Engineer: The target is a ParA-like plasmid partition protein from Gammaproteobacteria: MNGLIVVGNTKGGCGKSTLVMSLIAEAESRHQKVLVVDADPTSVLKYWCSRRNVECLHIASTLNISEYLSKLKSEHPHSIIMVDTGGFDSVAARSAITTNDVDIVIFPVKTSPVDLFVTKQFLNEALSYLSHTNPIGVLMEADHLQNATSDILAAKELLSSFGIKPLENFTIKRKIYRENFIKGGDHLKNEKAKKEVAGIYDELRGYLSE

The first template is a 68-residue minibinder: HNYAGMTEEEQRAMTRRQLAAGEISAPEARLFMALIRRHGRWRRRNVAWGLSPDAPYDEEDDAERRRR

Computed backbone of the complex, before any changes:
Amino acid sequence: MNGLIVVGNTKGGCGKSTLVMSLIAEAESRHQKVLVVDADPTSVLKYWCSRRNVECLHIASTLNISEYLSKLKSEHPHSIIMVDTGGFDSVAARSAITTNDVDIVIFPVKTSPVDLFVTKQFLNEALSYLSHTNPIGVLMEADHLQNATSDILAAKELLSSFGIKPLENFTIKRKIYRENFIKGGDHLKNEKAKKEVAGIYDELRGYLSE
Amino acid sequence: HNYAGMTEEEQRAMTRRQLAAGEISAPEARLFMALIRRHGRWRRRNVAWGLSPDAPYDEEDDAERRRR
Repeated sequence: MNGLIVVGNTKGGCGKSTLVMSLIAEAESRHQKVLVVDADPTSVLKYWCSRRNVECLHIASTLNISEYLSKLKSEHPHSIIMVDTGGFDSVAARSAITTNDVDIVIFPVKTSPVDLFVTKQFLNEALSYLSHTNPIGVLMEADHLQNATSDILAAKELLSSFGIKPLENFTIKRKIYRENFIKGGDHLKNEKAKKEVAGIYDELRGYLSE
Repeated sequence: HNYAGMTEEEQRAMTRRQLAAGEISAPEARLFMALIRRHGRWRRRNVAWGLSPDAPYDEEDDAERRRR
């Protein structure tokens, strides 16, 4: 499978690290090649990748990376290239989401009302940089009782009204995503976490070439 | 002006201000009000169980607490 996925950073604590690490671990479990581009100088992703022997390419947040990402995609026809972006004030983050060869721009969004308020403001600016890709959102860290039709549906409707398409699958705020990942671990041994991450992964596959 | 740590009433006041300023629509404001109520219920349940308001889900701990 081949694809260029840019993971946006709507705010600190938006669930970006959880999403990126979970998707890498899921891809590994499926024997899918992944190449990580780490463009967030504050991210712990490089340490986690190192503990798992995942190839992680570091690039300065001050650089325009659009042509670099396009070249990387063409040179790795059997890999998912996952770009972890820093704050939107960086040149790298802005250039990553405007890259012509991007298959997916995904924004992780926590389900709290405060997080959704901040996300609205962020997207008003960030969406102006997208030229050809319909952005998607994934709800992160929902309450396990909020997976009922009303709570998650309301958050998804808000994302849609903000101009991004919400994925059907979402993550619950689970102990395994916080404690196990710090130690270089993953979600794969928790049956419920595996199911929700696998669902997200499968939805993303629908946007990528085989 | 900081969004983190807001009470439910502060979140409702924020929603009303954004609606009045035209920053969100009336349908969006109704969705925010519903989410504020439901997210608040989750946090209050955690506190009632002796957890931090934002405690992550732990299936074993959650099942034990329901028995109390």

Where do they meet?

Analyst: Binder helix 1 lies against target V114 and F117. Helix 2 covers a largely nonpolar surface including P113, L116, A154 and L158, while the following loop and helix 3 reach the basic K173, K175 and K192. Residues numbered above 100 are always the target's, and the rest are the binder's. All structures and binding effects here are computed, not measured.

Engineer: What does Q18L+R45L do?

Analyst: The mutant ranks about the same, so the template stays. In helix 1, leucine rests on target F117 just as Q18 does. Position 45, in helix 2, only grazes the target with either side chain.

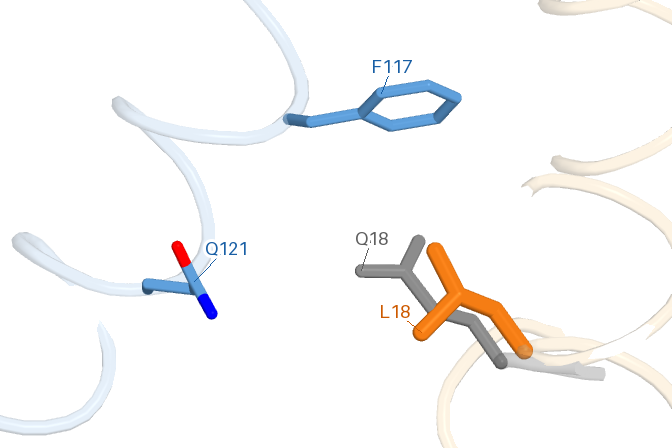
Q18L beside target F117 and Q121, with the old side chain gray, the new one orange and target residues blue. These views use one predicted model apiece and draw its polar contacts as dashes; the description keeps to bonds found in a majority of the models.

Engineer: And Q11M+R45K?

Analyst: The pair is predicted to be harmless, but brings no gain and is not kept. Q11 in helix 1 touches target V114, and methionine extends to P113 and F117, while K45 remains peripheral. The broader contact does not translate into a better rank.

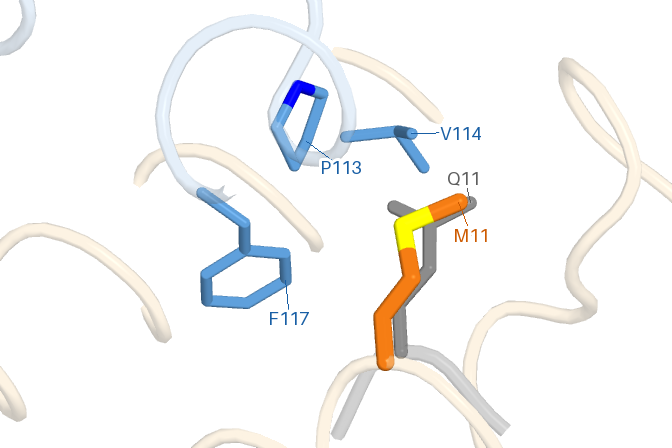
Q11M with target P113, V114 and F117.

Engineer: What about P27E?

Analyst: It is predicted to bind better and becomes the template. P27 has no stable contact, and glutamate sits near the like-charged target E157, so its own contacts don't explain the gain. Removing proline may suit helix 2, where W42 now also reaches target A142.

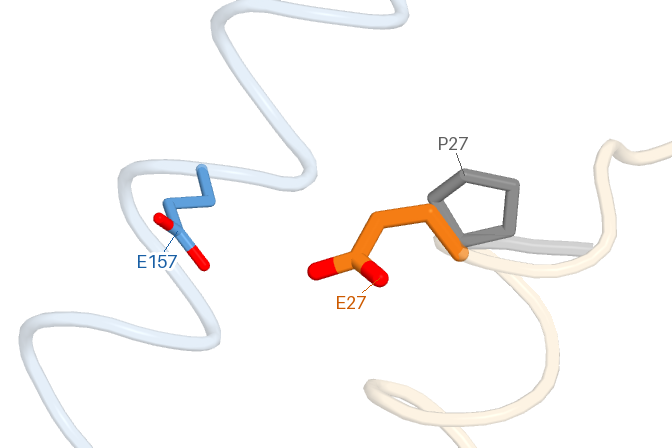
P27E near target E157.

Engineer: How does L31W+H39D+R45H fare?

Analyst: It ranks far worse. In the template, L31 lies against target A154, E157 and L158, H39 against S112 and P113, and R45 forms a salt bridge with D143. The mutant cannot be placed reliably, so its contacts are unknown, and no single mutation can take the blame.

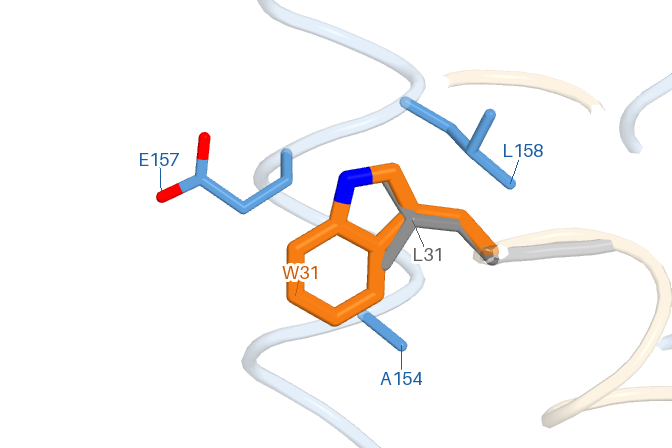
L31W with target A154, E157 and L158.

Engineer: What happens with H39Y alone?

Analyst: The modelled interface deteriorates sharply. Tyrosine meets target S112 and P113 just as histidine does, so lost partners are not the explanation. Possibly this part of helix 2 needs the smaller ring or its hydrogen-bonding nitrogens.

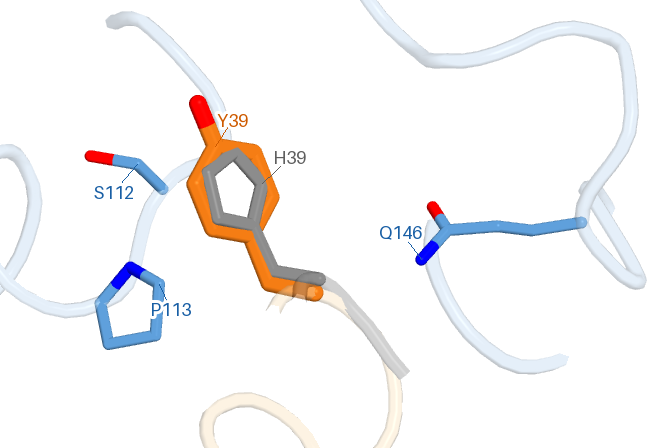
H39Y beside target S112, P113 and Q146.

Engineer: And I36V+W42N, both in helix 2?

Analyst: This mutant is predicted to bind worse. Valine still touches target P113. W42 spreads across A142, D143 and K173, whereas asparagine reaches only D143, albeit with a hydrogen bond. Losing the broad aromatic face is a plausible cost, though the shorter valine may contribute.

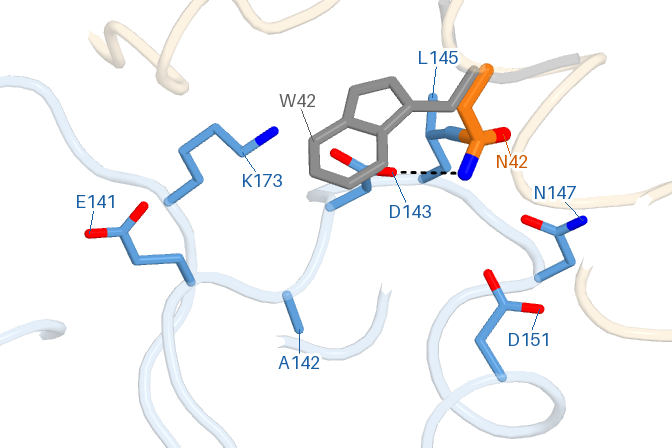
W42N among target residues including A142, D143 and K173.

Engineer: What does E28D do?

Analyst: It ranks worse. From helix 2, E28 forms a salt bridge with target K120 and a hydrogen bond with S161. Aspartate keeps the hydrogen bond but loses the bridge. The charge is unchanged, which suggests that side-chain reach matters here.

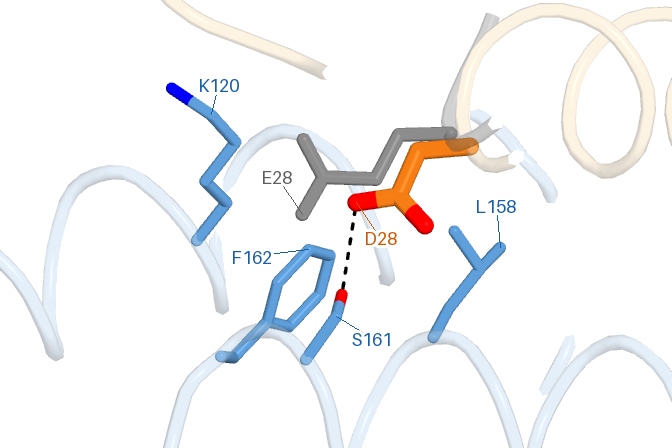
E28D with target K120, L158, S161 and F162.

Engineer: How about Y3M+F32R+R38K?

Analyst: The combination is predicted to be very harmful, and no dependable bound arrangement emerges. In the template, the loop residue Y3 hydrogen-bonds to target Q121, F32 nestles among L116, F117, L158 and F162, and R38 pairs with D151. Putting a charge into the hydrophobic cluster is the likeliest problem, but that mutation is not isolated.

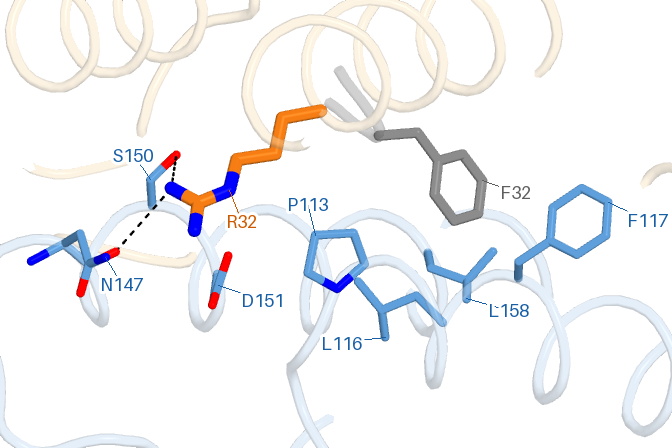
F32R with nearby target residues including L116, F117 and L158.

Engineer: And L31R by itself?

Analyst: It is predicted to bind far worse. Arginine retains leucine's neighbors, target A154, E157 and L158, and adds a salt bridge to E157. However, binder E28 loses its bridge to K120, and L35 loses contact with A154. The longer side chain may disturb how helix 2 sits.

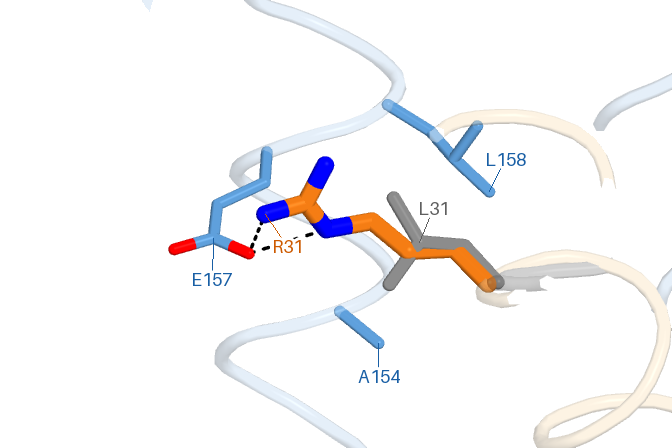
L31R against target A154, E157 and L158.

Engineer: What comes of E23K+L31W?

Analyst: It ranks far worse. Loop position 23 only skims target K120, before and after, while tryptophan touches the same residues as L31. Together with L31R, this suggests limited room at 31, although a lysine near K120 could also be unfavorable.

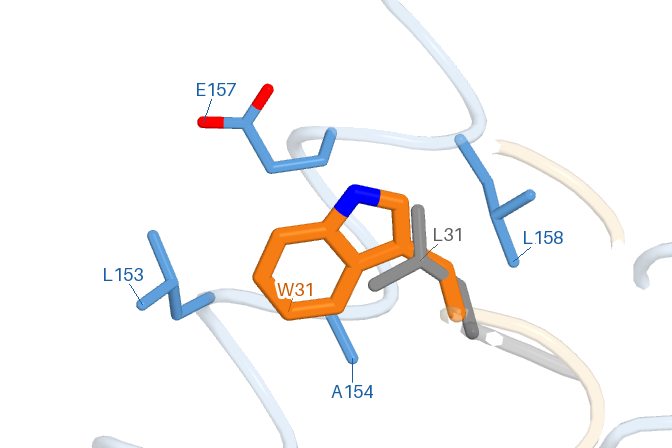
L31W beside target L153, A154, E157 and L158.

Engineer: What about M14E+R41E?

Analyst: The modelled interface improves, and both join P27E in the template. E14 in helix 1 leans on target F117 as methionine does, and position 41 in helix 2 has no lasting contact either way. Binder L35 gains A155, yet E28 loses its K120 bridge, so the contacts offer no clear explanation. A more negative binder might suit the site's basic residues.

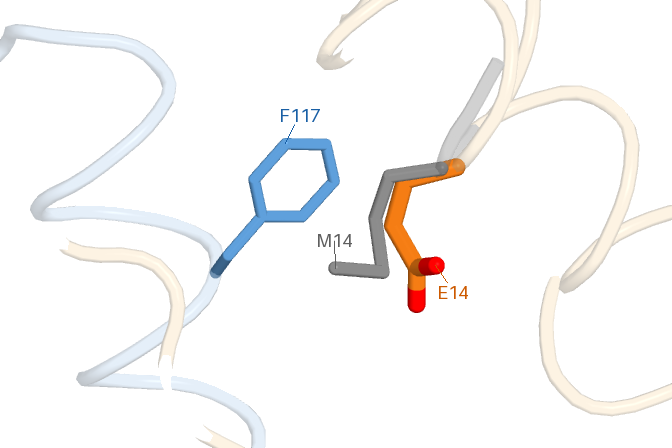
M14E next to target F117.

Engineer: How does Q11H+L35T+R45F compare with that template?

Analyst: It is predicted to bind much worse. H11 adds target P113, and F45 loses arginine's contact with L145. In the middle of helix 2, L35 covers D151, A154 and A155, whereas threonine touches L116 and A154. A small, polar, beta-branched residue may fill that space poorly and weaken the helix, though the mutations' effects cannot be separated.

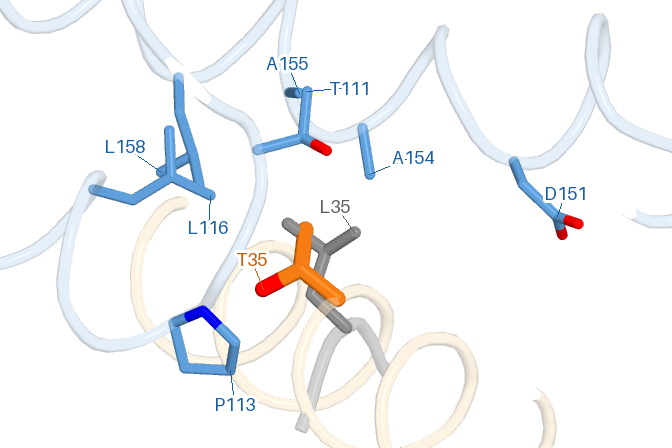
L35T among target residues including L116, D151, A154 and A155.

Engineer: And Q11M+F32L?

Analyst: This pair ranks worse. Methionine adds target P113, while leucine at 32 keeps F117 and L158 but gives up L116 and F162. Since Q11M appears harmless alongside R45K, incomplete filling of the hydrophobic cluster is the more probable cause.

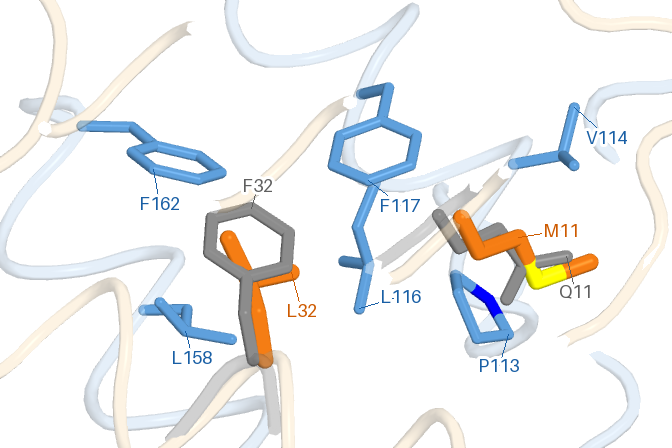
F32L and Q11M with target P113, V114, L116, F117, L158 and F162.

Engineer: What does Q11N+E14A+H39Y give?

Analyst: The modelled interface deteriorates greatly. Positions 11 and 14 both let go of target F117, with N11 touching only P113. H39 hydrogen-bonds to D143 in this template, and tyrosine loses that bond while reaching H144. H39Y alone is very harmful on an earlier template, so it may account for much of this.

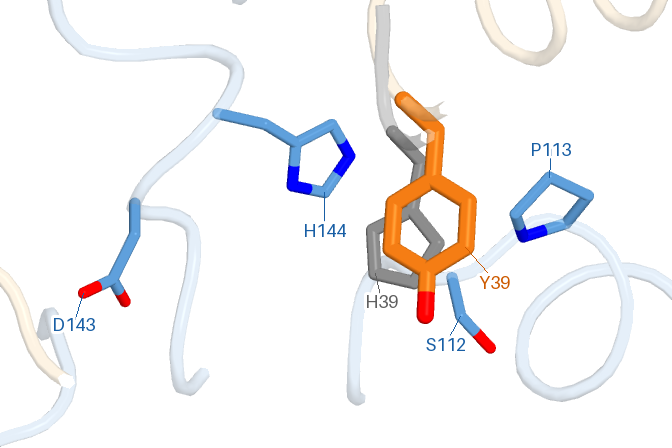
H39Y with target S112, P113, D143 and H144.

Engineer: How about R38N+R45E+D61E?

Analyst: The mutant is predicted to bind better and becomes the template. N38 replaces arginine's salt bridge to target D151 with a hydrogen bond, and E45 only brushes L145. In helix 3, D61 has no stable partner, whereas the longer glutamate forms a salt bridge with K175 as binder D58 loses its own. That reach may help, as may shedding positive charge, but the credit belongs to the set.

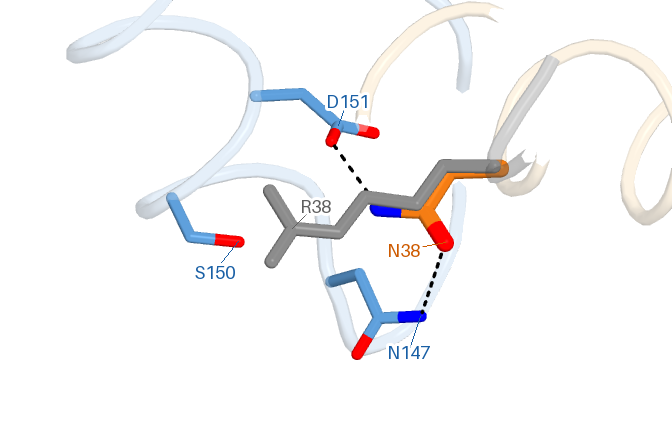
R38N near target N147, S150 and D151.

Engineer: And Y3F+L35F?

Analyst: It ranks far worse. F3 keeps tyrosine's contacts with target F117, V118 and Q121. At 35, phenylalanine retains D151 but leaves A154 for S112, P113 and L116, and binder D54 loses its backbone hydrogen bond to K173. The ring may be too bulky for leucine's place, though Y3F cannot be cleared.

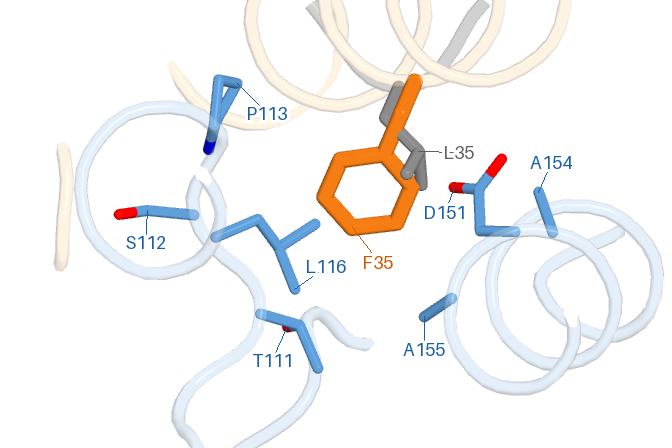
L35F among target residues including S112, P113, L116, D151 and A154.

Engineer: Which design is best overall?

Analyst: The one carrying M14E+P27E+R38N+R41E+R45E+D61E, which ranks far better than the start and has a confidently predicted interface: HNYAGMTEEEQRAETRRQLAAGEISAEEARLFMALIRNHGEWRRENVAWGLSPDAPYDEEEDAERRRR

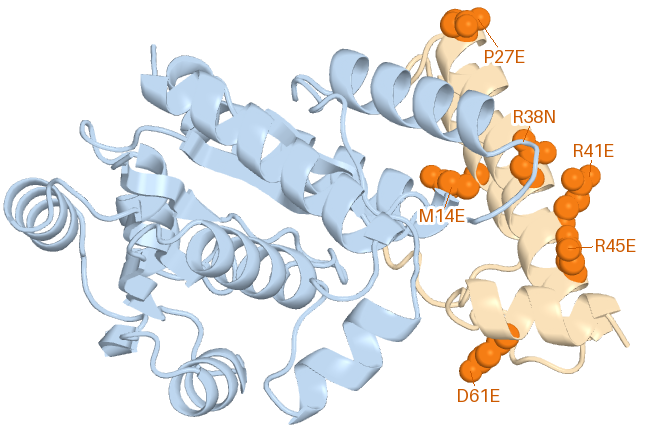
The whole final complex, with the target pale blue, the binder pale orange and side chains that differ from the start as orange spheres.

Engineer: What does this target want from a binder?

Analyst: The predictions favor a closely fitted helix 2. That means phenylalanine at 32 against target L116, F117, L158 and F162, leucines at 31 and 35 around A154, and histidine at 39 beside S112 and P113. Glutamate is preferred to aspartate at 28, and a broad aromatic side chain probably suits 42, with isoleucine retained at 36.

Around that core, binder Y3 and helix 1 cover target F117, Y57 makes backbone hydrogen bonds with K173 and K175, and E59 and E61 pair with K192 and K175. Every improvement makes the binder more negative, mostly at the margins, although charge is never isolated as the cause. Extra hydrophobicity at 11, 18 or 45 shows no predicted benefit.

The predictions argue against arginine at 31 and tyrosine at 39. Less directly, the combined mutants warn against tryptophan at 31, a smaller or charged residue at 32, and threonine or phenylalanine at 35. In this core, fit appears to matter more than an added contact or salt bridge.